# Nanobody variants against a Roseomonas MarR family regulator

Target, a MarR family winged helix-turn-helix transcriptional regulator from Roseomonas: MRDLNRAIQRHLQARLQPHGVAPGAWYFLRVLWEEDGITQRDLARRVGMMEPTAVIALRGIEAQGWIHRVRSETDKRKVHIFLTAAGRDLREVLVPEAHEVNALATRNLSEDEARMLRALLRRARANFPAGD

Starting nanobody, numbered sequentially along the chain: EVQLVESGGGLVQPGGSLRLSCAASGYSVSSDENGWYRQAPGKGREFVAAIGWDGMIYYADSVKGRFTISRDNSKNTVYLQMNSLRAEDTAVYYCAAYIRRGKVLYYWGQGTQVTVSS

Predicted complex (target, then binder):
Amino acid sequence: MRDLNRAIQRHLQARLQPHGVAPGAWYFLRVLWEEDGITQRDLARRVGMMEPTAVIALRGIEAQGWIHRVRSETDKRKVHIFLTAAGRDLREVLVPEAHEVNALATRNLSEDEARMLRALLRRARANFPAGD
Amino acid sequence: EVQLVESGGGLVQPGGSLRLSCAASGYSVSSDENGWYRQAPGKGREFVAAIGWDGMIYYADSVKGRFTISRDNSKNTVYLQMNSLRAEDTAVYYCAAYIRRGKVLYYWGQGTQVTVSS
Repeated sequence: MRDLNRAIQRHLQARLQPHGVAPGAWYFLRVLWEEDGITQRDLARRVGMMEPTAVIALRGIEAQGWIHRVRSETDKRKVHIFLTAAGRDLREVLVPEAHEVNALATRNLSEDEARMLRALLRRARANFPAGD
Repeated sequence: EVQLVESGGGLVQPGGSLRLSCAASGYSVSSDENGWYRQAPGKGREFVAAIGWDGMIYYADSVKGRFTISRDNSKNTVYLQMNSLRAEDTAVYYCAAYIRRGKVLYYWGQGTQVTVSS
């Protein structure tokens, strides 16, 4: 499983690079497309980073015009992350690229084999607790 | 038990180089985030560099282009190559690990002194 995941990540990065998407940015954007307005701390947890590391990554994404950060008025220790219009629109560009990588990963599998693989991966994943 | 042991600090002249090592035990450096922080006298602890679970690498602006973080999974060790050192790089350097095992756990090494002085 590790070798497949690494191959998928390499191909995804190669497809994202022409769109100006820095390494790592995909993981942040993917979470934000599901939960816009998430706190910076919770976003860092979702992507598996210490918050200071996530801050550096998010500053890069903000500089590209895809997100903006808003400090909470009620708790100044909280920073919320929002997609811009450009960041929301980027989903339509990048999700097809991710689908192409997934298609490459399964291109030599029958439809039944691909369905079975997805079912087996879901069963294997269920052995791990729900995330943080 | 998770342990992080830094080494490689010392006294060096401006423009010089040092390589810091962080020997990790109790977890695999390939599975989680590892990073370097530093603390100069009278200042708070400052982010320097991090390498994530999938190889993503981040640097503070003040060290970008001069410092390189890397890891050797076979030795379970994280490195910080520091080139073109400046007086403002003088600090105690700490290795850090961010480990997610149902809950978030942070681990720090004891630190290694880096002094840049002519």

All structures and binding effects described here came from computation rather than measurement.

(1) W53Q/Y98I was evaluated for its effect on target binding, and the prediction was unfavorable. In the starting nanobody, W53 in CDR2 lay against target Y27 and G48 and hydrogen-bonded to the backbone of target V47, while Y98 in CDR3 covered target G48, M49 and M50. The candidate had no reliable binding pose. Both swaps removed an aromatic face, and either may have been costly. The starting design remained the current lead.

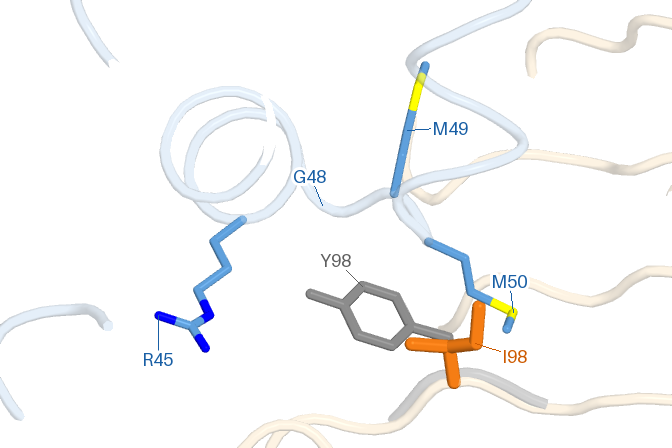
Y98I overlaid on the lead's pose near target G48, M49 and M50, with the old side chain gray, the new one orange and target residues blue. These views use one predicted model apiece and draw its polar contacts as dashes; the text follows the consensus of the predictions, so the two can differ.

(2) With E33L/K103R, recognition of the target was predicted to deteriorate. E33 in CDR1 had rested on target M49, M50 and T53, forming hydrogen bonds to T53 and the M50 backbone. K103 in CDR3 only grazed target D132. Since arginine keeps that charge, leucine's inability to hydrogen-bond was the likelier cause, although no dependable pose was available to support this.

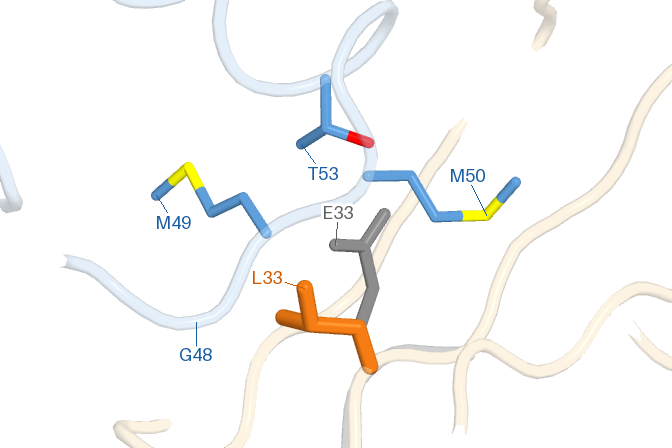
E33L overlaid on the lead's pose beside target M49, M50 and T53.

(3) The G102E variant was predicted to associate with the target less readily than the current lead. G102 in CDR3 had made marginal contact with target D132, and the new glutamate could not be placed with certainty. It may have repelled that aspartate, or the loop may have needed the flexibility of glycine.

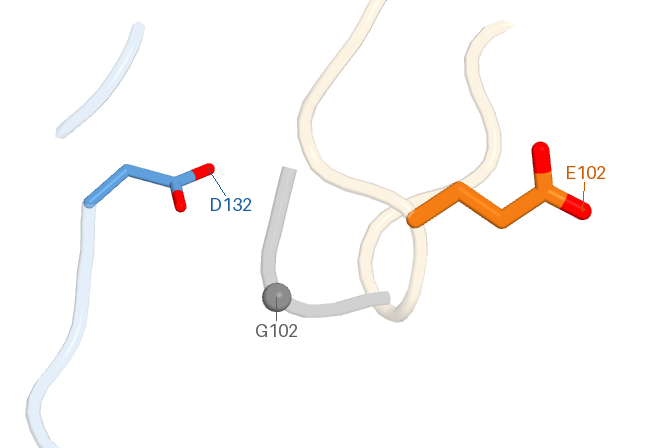
G102E overlaid on the lead's pose near target D132.

(4) As a result of W53R/Y58F, predicted affinity decreased. Y58 in CDR2 had spanned a largely nonpolar patch formed by target M49, T53, I56 and A57. Phenylalanine removed only its hydroxyl, whereas arginine put a flexible, charged chain where binder W53 had met target Y27. The latter was the bigger chemical change, but the pose was uncertain and neither swap was isolated.

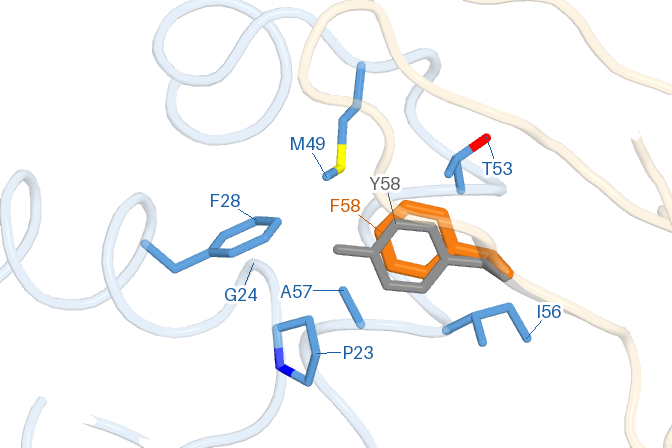
Y58F overlaid on the lead's pose among target M49, T53, I56 and A57.

(5) Y98H was assessed alone, and the computed effect on binding was unfavorable. The contacts of binder Y98 with target G48, M49 and M50 gave way to an unresolved binding mode. Histidine is smaller and more polar than tyrosine, so a ring in itself was apparently not enough to cover this methionine-rich loop.

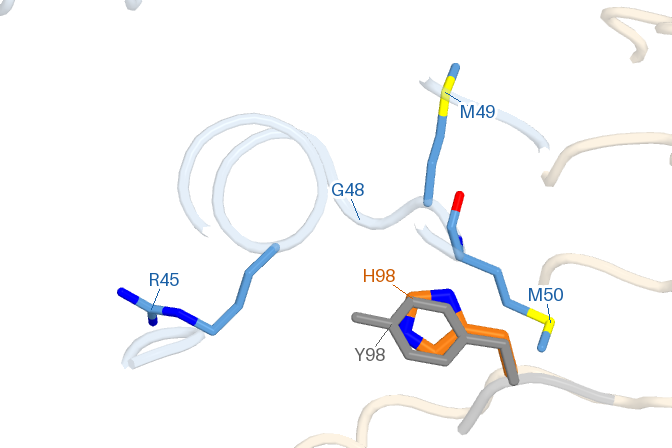
Y98H shown with target R45, G48, M49 and M50.

(6) On introducing Y58G, target recognition was expected to weaken. Glycine left no side chain to cover target M49, T53, I56 and A57, and no convincing complex emerged. This single swap suggested that the tyrosine supplied useful packing, although a looser CDR2 backbone could also have contributed.

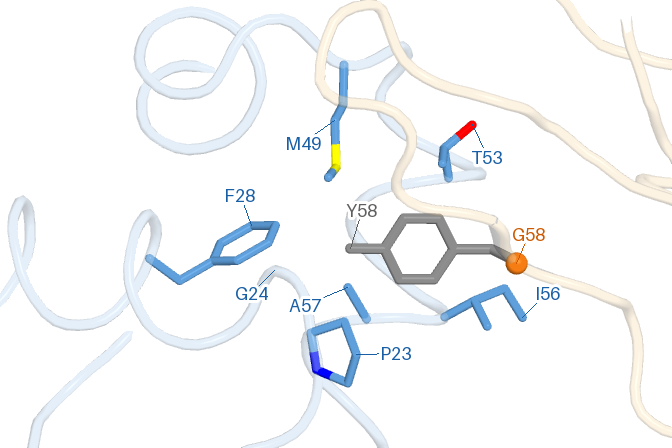
Y58G overlaid on the lead's pose facing target M49, T53, I56 and A57.

(7) The D54N/Y106T variant was predicted to associate more readily than the current lead. In CDR2, D54 had brushed target Y27, and the uncharged N54 lightly touched both target G24 and Y27. In CDR3, T106 kept the tyrosine's contact with target M50 despite its smaller size. Binder Y98 also gained a hydrogen bond to the target M49 backbone, perhaps because the loop settled differently. Neither swap could be credited alone, and both were carried forward in the new lead.

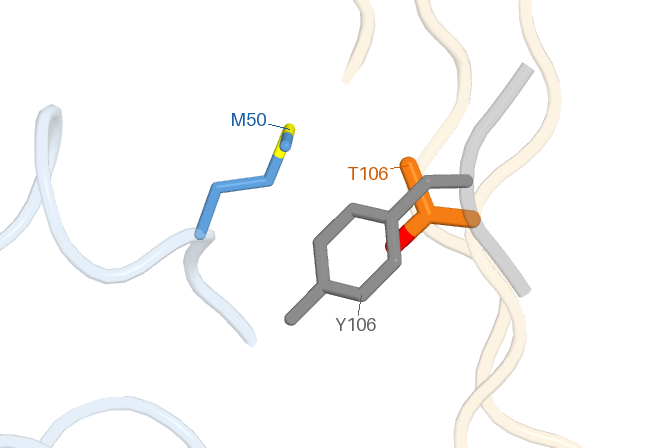
Y106T beside target M50.

(8) Following E33Y/R100T, modelled affinity fell sharply, with no trustworthy pose. Tyrosine put a bulky ring where binder E33 had hydrogen-bonded to target M50 and T53. Threonine shortened R100 in CDR3, which lay against target G48 in the current lead and had reached target D132 and the R45 backbone in the starting design. Crowding at the first site or lost reach at the second could account for the drop.

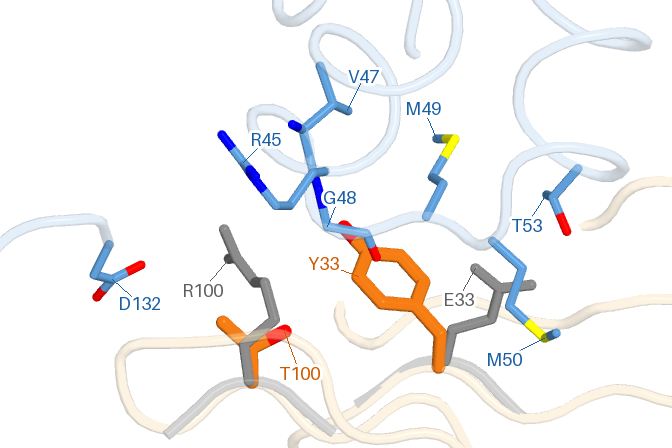
E33Y and R100T overlaid on the lead's pose near target R45, G48, M50, T53 and D132.

(9) A50F/Y58R was evaluated, and the binding prediction was strongly unfavorable. Binder A50 in CDR2 had fitted against target T53, which binder Y58 also touched. Phenylalanine may have overfilled that space, while arginine brought a charge to the mostly nonpolar surface around target I56 and A57. The candidate lacked a credible pose, leaving both explanations open.

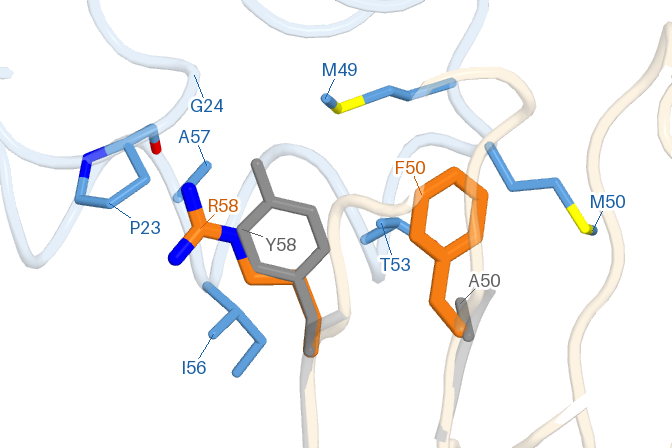
A50F and Y58R overlaid on the lead's pose near target M49, T53, I56 and A57.

(10) With Y58V, recognition of the target was predicted to decline, and the new contacts could not be established. Valine is hydrophobic but probably too short to extend from target M49 to A57 as the tyrosine had. Together with Y58G, this suggested that the site needed a broad side chain as well as a nonpolar surface.

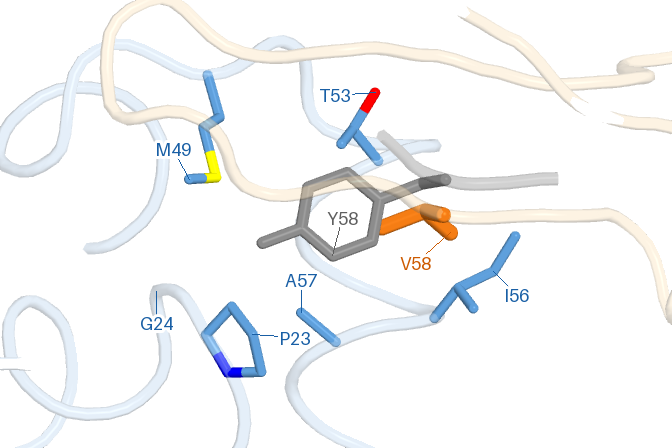
Y58V shown with target M49, T53, I56 and A57.

(11) The M56R/Y58R variant was predicted to associate far less readily than the current lead. M56 in CDR2 had rested on target P23, and binder Y58 on the patch around target T53. Neither surface offered an acidic partner for arginine, so the nearby positive charges were probably hard to accommodate. No reliable pose was obtained, and the effects of the swaps could not be separated.

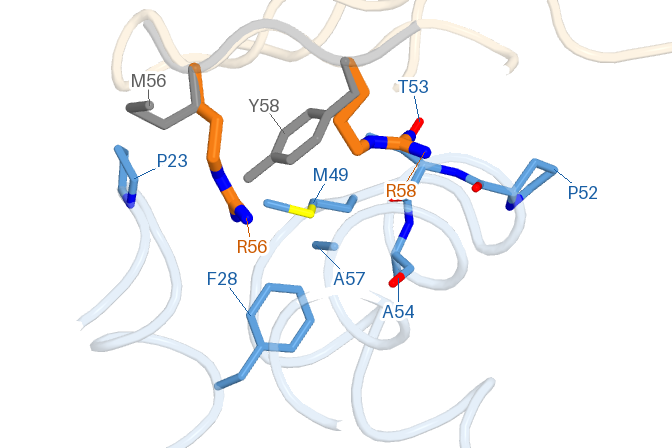
M56R and Y58R overlaid on the lead's pose near target P23, M49, T53 and A57.

(12) As a result of G52W, predicted affinity increased substantially. G52 in CDR2 had made no persistent contact with the target. W52 nestled against target Y27, V47 and M49 and formed hydrogen bonds to the backbone of target V47 and G48, while neighboring binder W53 gave up its own bond to V47. Tryptophan offers both a wide nonpolar face and a hydrogen-bond donor, and it appeared to fill an unused hollow lined with hydrophobic side chains and exposed backbone. This candidate became the current lead.

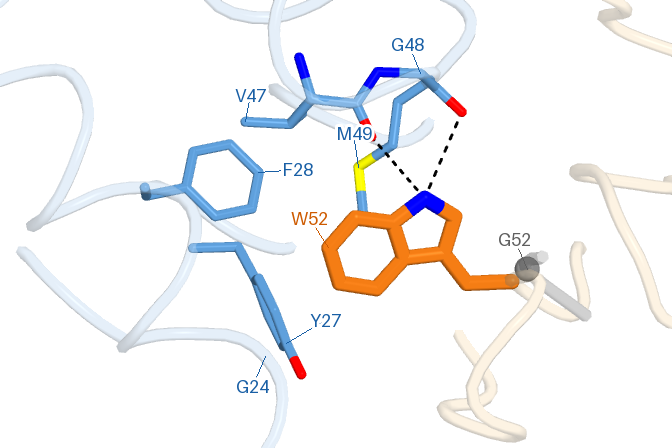
G52W among target Y27, V47, G48 and M49.

(13) E33L/R100I was examined next, and the computed effect on binding was markedly unfavorable. In the current lead, binder R100 lay on target G48 and hydrogen-bonded to the backbone of target R45 and R46, while binder E33 retained its bonds to target M50 and T53. Neither replacement side chain can hydrogen-bond, and no stable placement was found. The loss of these polar anchors was a plausible cause, though their separate shares were unknown.

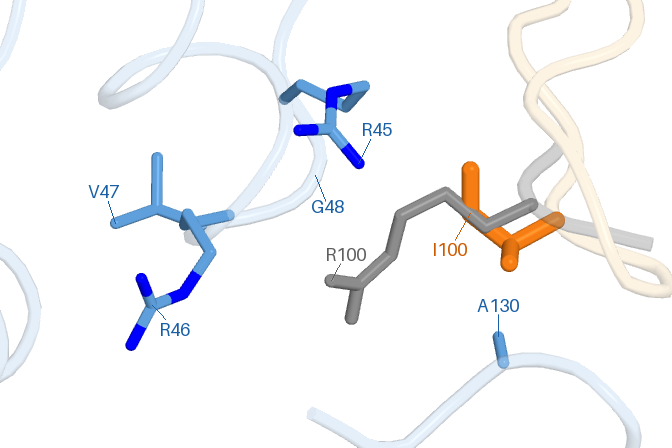
R100I overlaid on the lead's pose near target R45, R46, V47 and G48.

(14) On introducing M56I/I57T, target recognition was predicted to improve. Binder I56 sat against target P23 as the methionine had, and position 57, also in CDR2, had no lasting target contact before or after. The contacts therefore did not explain the gain. The more rigid isoleucine may have suited the proline ring, but the threonine could equally have acted indirectly. Both swaps were carried forward in the new lead.

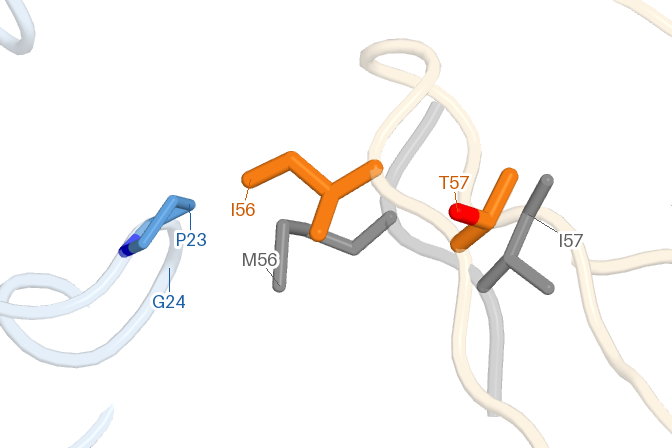
M56I and I57T near target P23 and G24.

(15) The E33W/Y98W variant was expected to associate much less readily than the current lead, and its pose was uncertain. Binder E33 and Y98 had both pressed against target M49 and M50. Unlike G52W, these swaps added bulk to space that was already occupied, and E33W also removed the carboxylate. With Y98H, the result was consistent with a close fit for tyrosine, although Y98W was not tested alone.

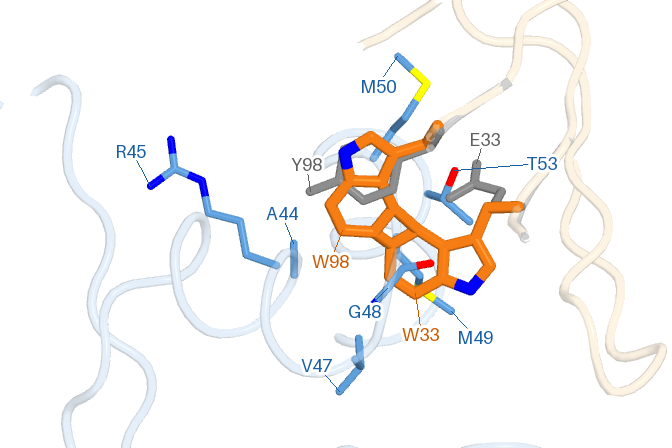
E33W and Y98W overlaid on the lead's pose around target G48, M49, M50 and T53.

(16) Following I56R, computed affinity dropped steeply. The nonpolar contact between binder I56 and target P23 was replaced by no well-defined binding mode. Methionine and isoleucine had both been accommodated here, suggesting that a long, charged side chain was a poor match for the proline. M56R may likewise have contributed to the loss in candidate 11.

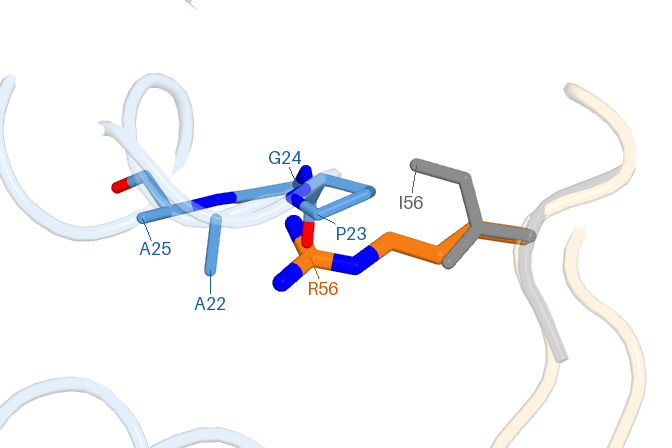
I56R overlaid on the lead's pose beside target A22, P23, G24 and A25.

The best design overall was candidate 14, carrying G52W/D54N/M56I/I57T/Y106T. It was predicted to bind far better than the starting nanobody, with moderate confidence in the modelled interface.

Final nanobody: EVQLVESGGGLVQPGGSLRLSCAASGYSVSSDENGWYRQAPGKGREFVAAIWWNGITYYADSVKGRFTISRDNSKNTVYLQMNSLRAEDTAVYYCAAYIRRGKVLTYWGQGTQVTVSS

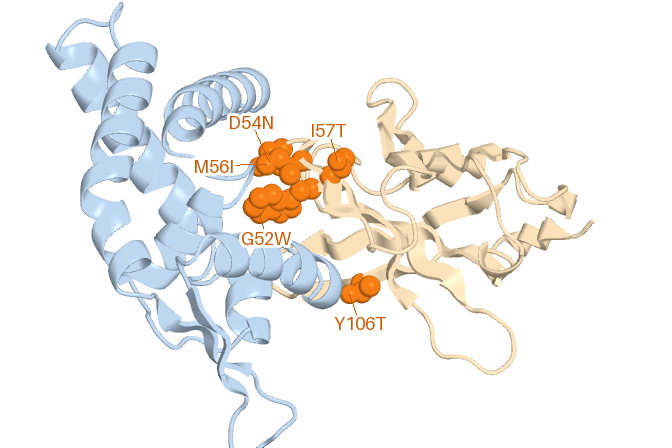
The whole final complex, with the target pale blue, the binder pale orange and side chains that differ from the start as orange spheres.

The predictions favored a binder that enclosed the target's V47–M50 loop and the adjoining helix. Tryptophan at binder position 52 gave the clearest gain, combining packing with backbone hydrogen bonds. Tyrosine was preferred at binder position 98, over the loop, and at 58, across the helix. A hydrophobic residue at binder position 56 suited target P23, and threonine sufficed at binder position 106 against target M50. Framework Y37, F47 and W108, none of them varied, added packing around target M50, P52 and T53.

The models also favored keeping binder E33 and R100 as hydrogen-bonding partners, A50 small and W53 aromatic, although these positions were changed only in pairs. They disfavored smaller side chains at binder positions 58 and 98, arginine facing target P23, and glutamate near target D132. Added bulk was predicted to help where the interface had room, and accompanied losses where the binder already fitted closely.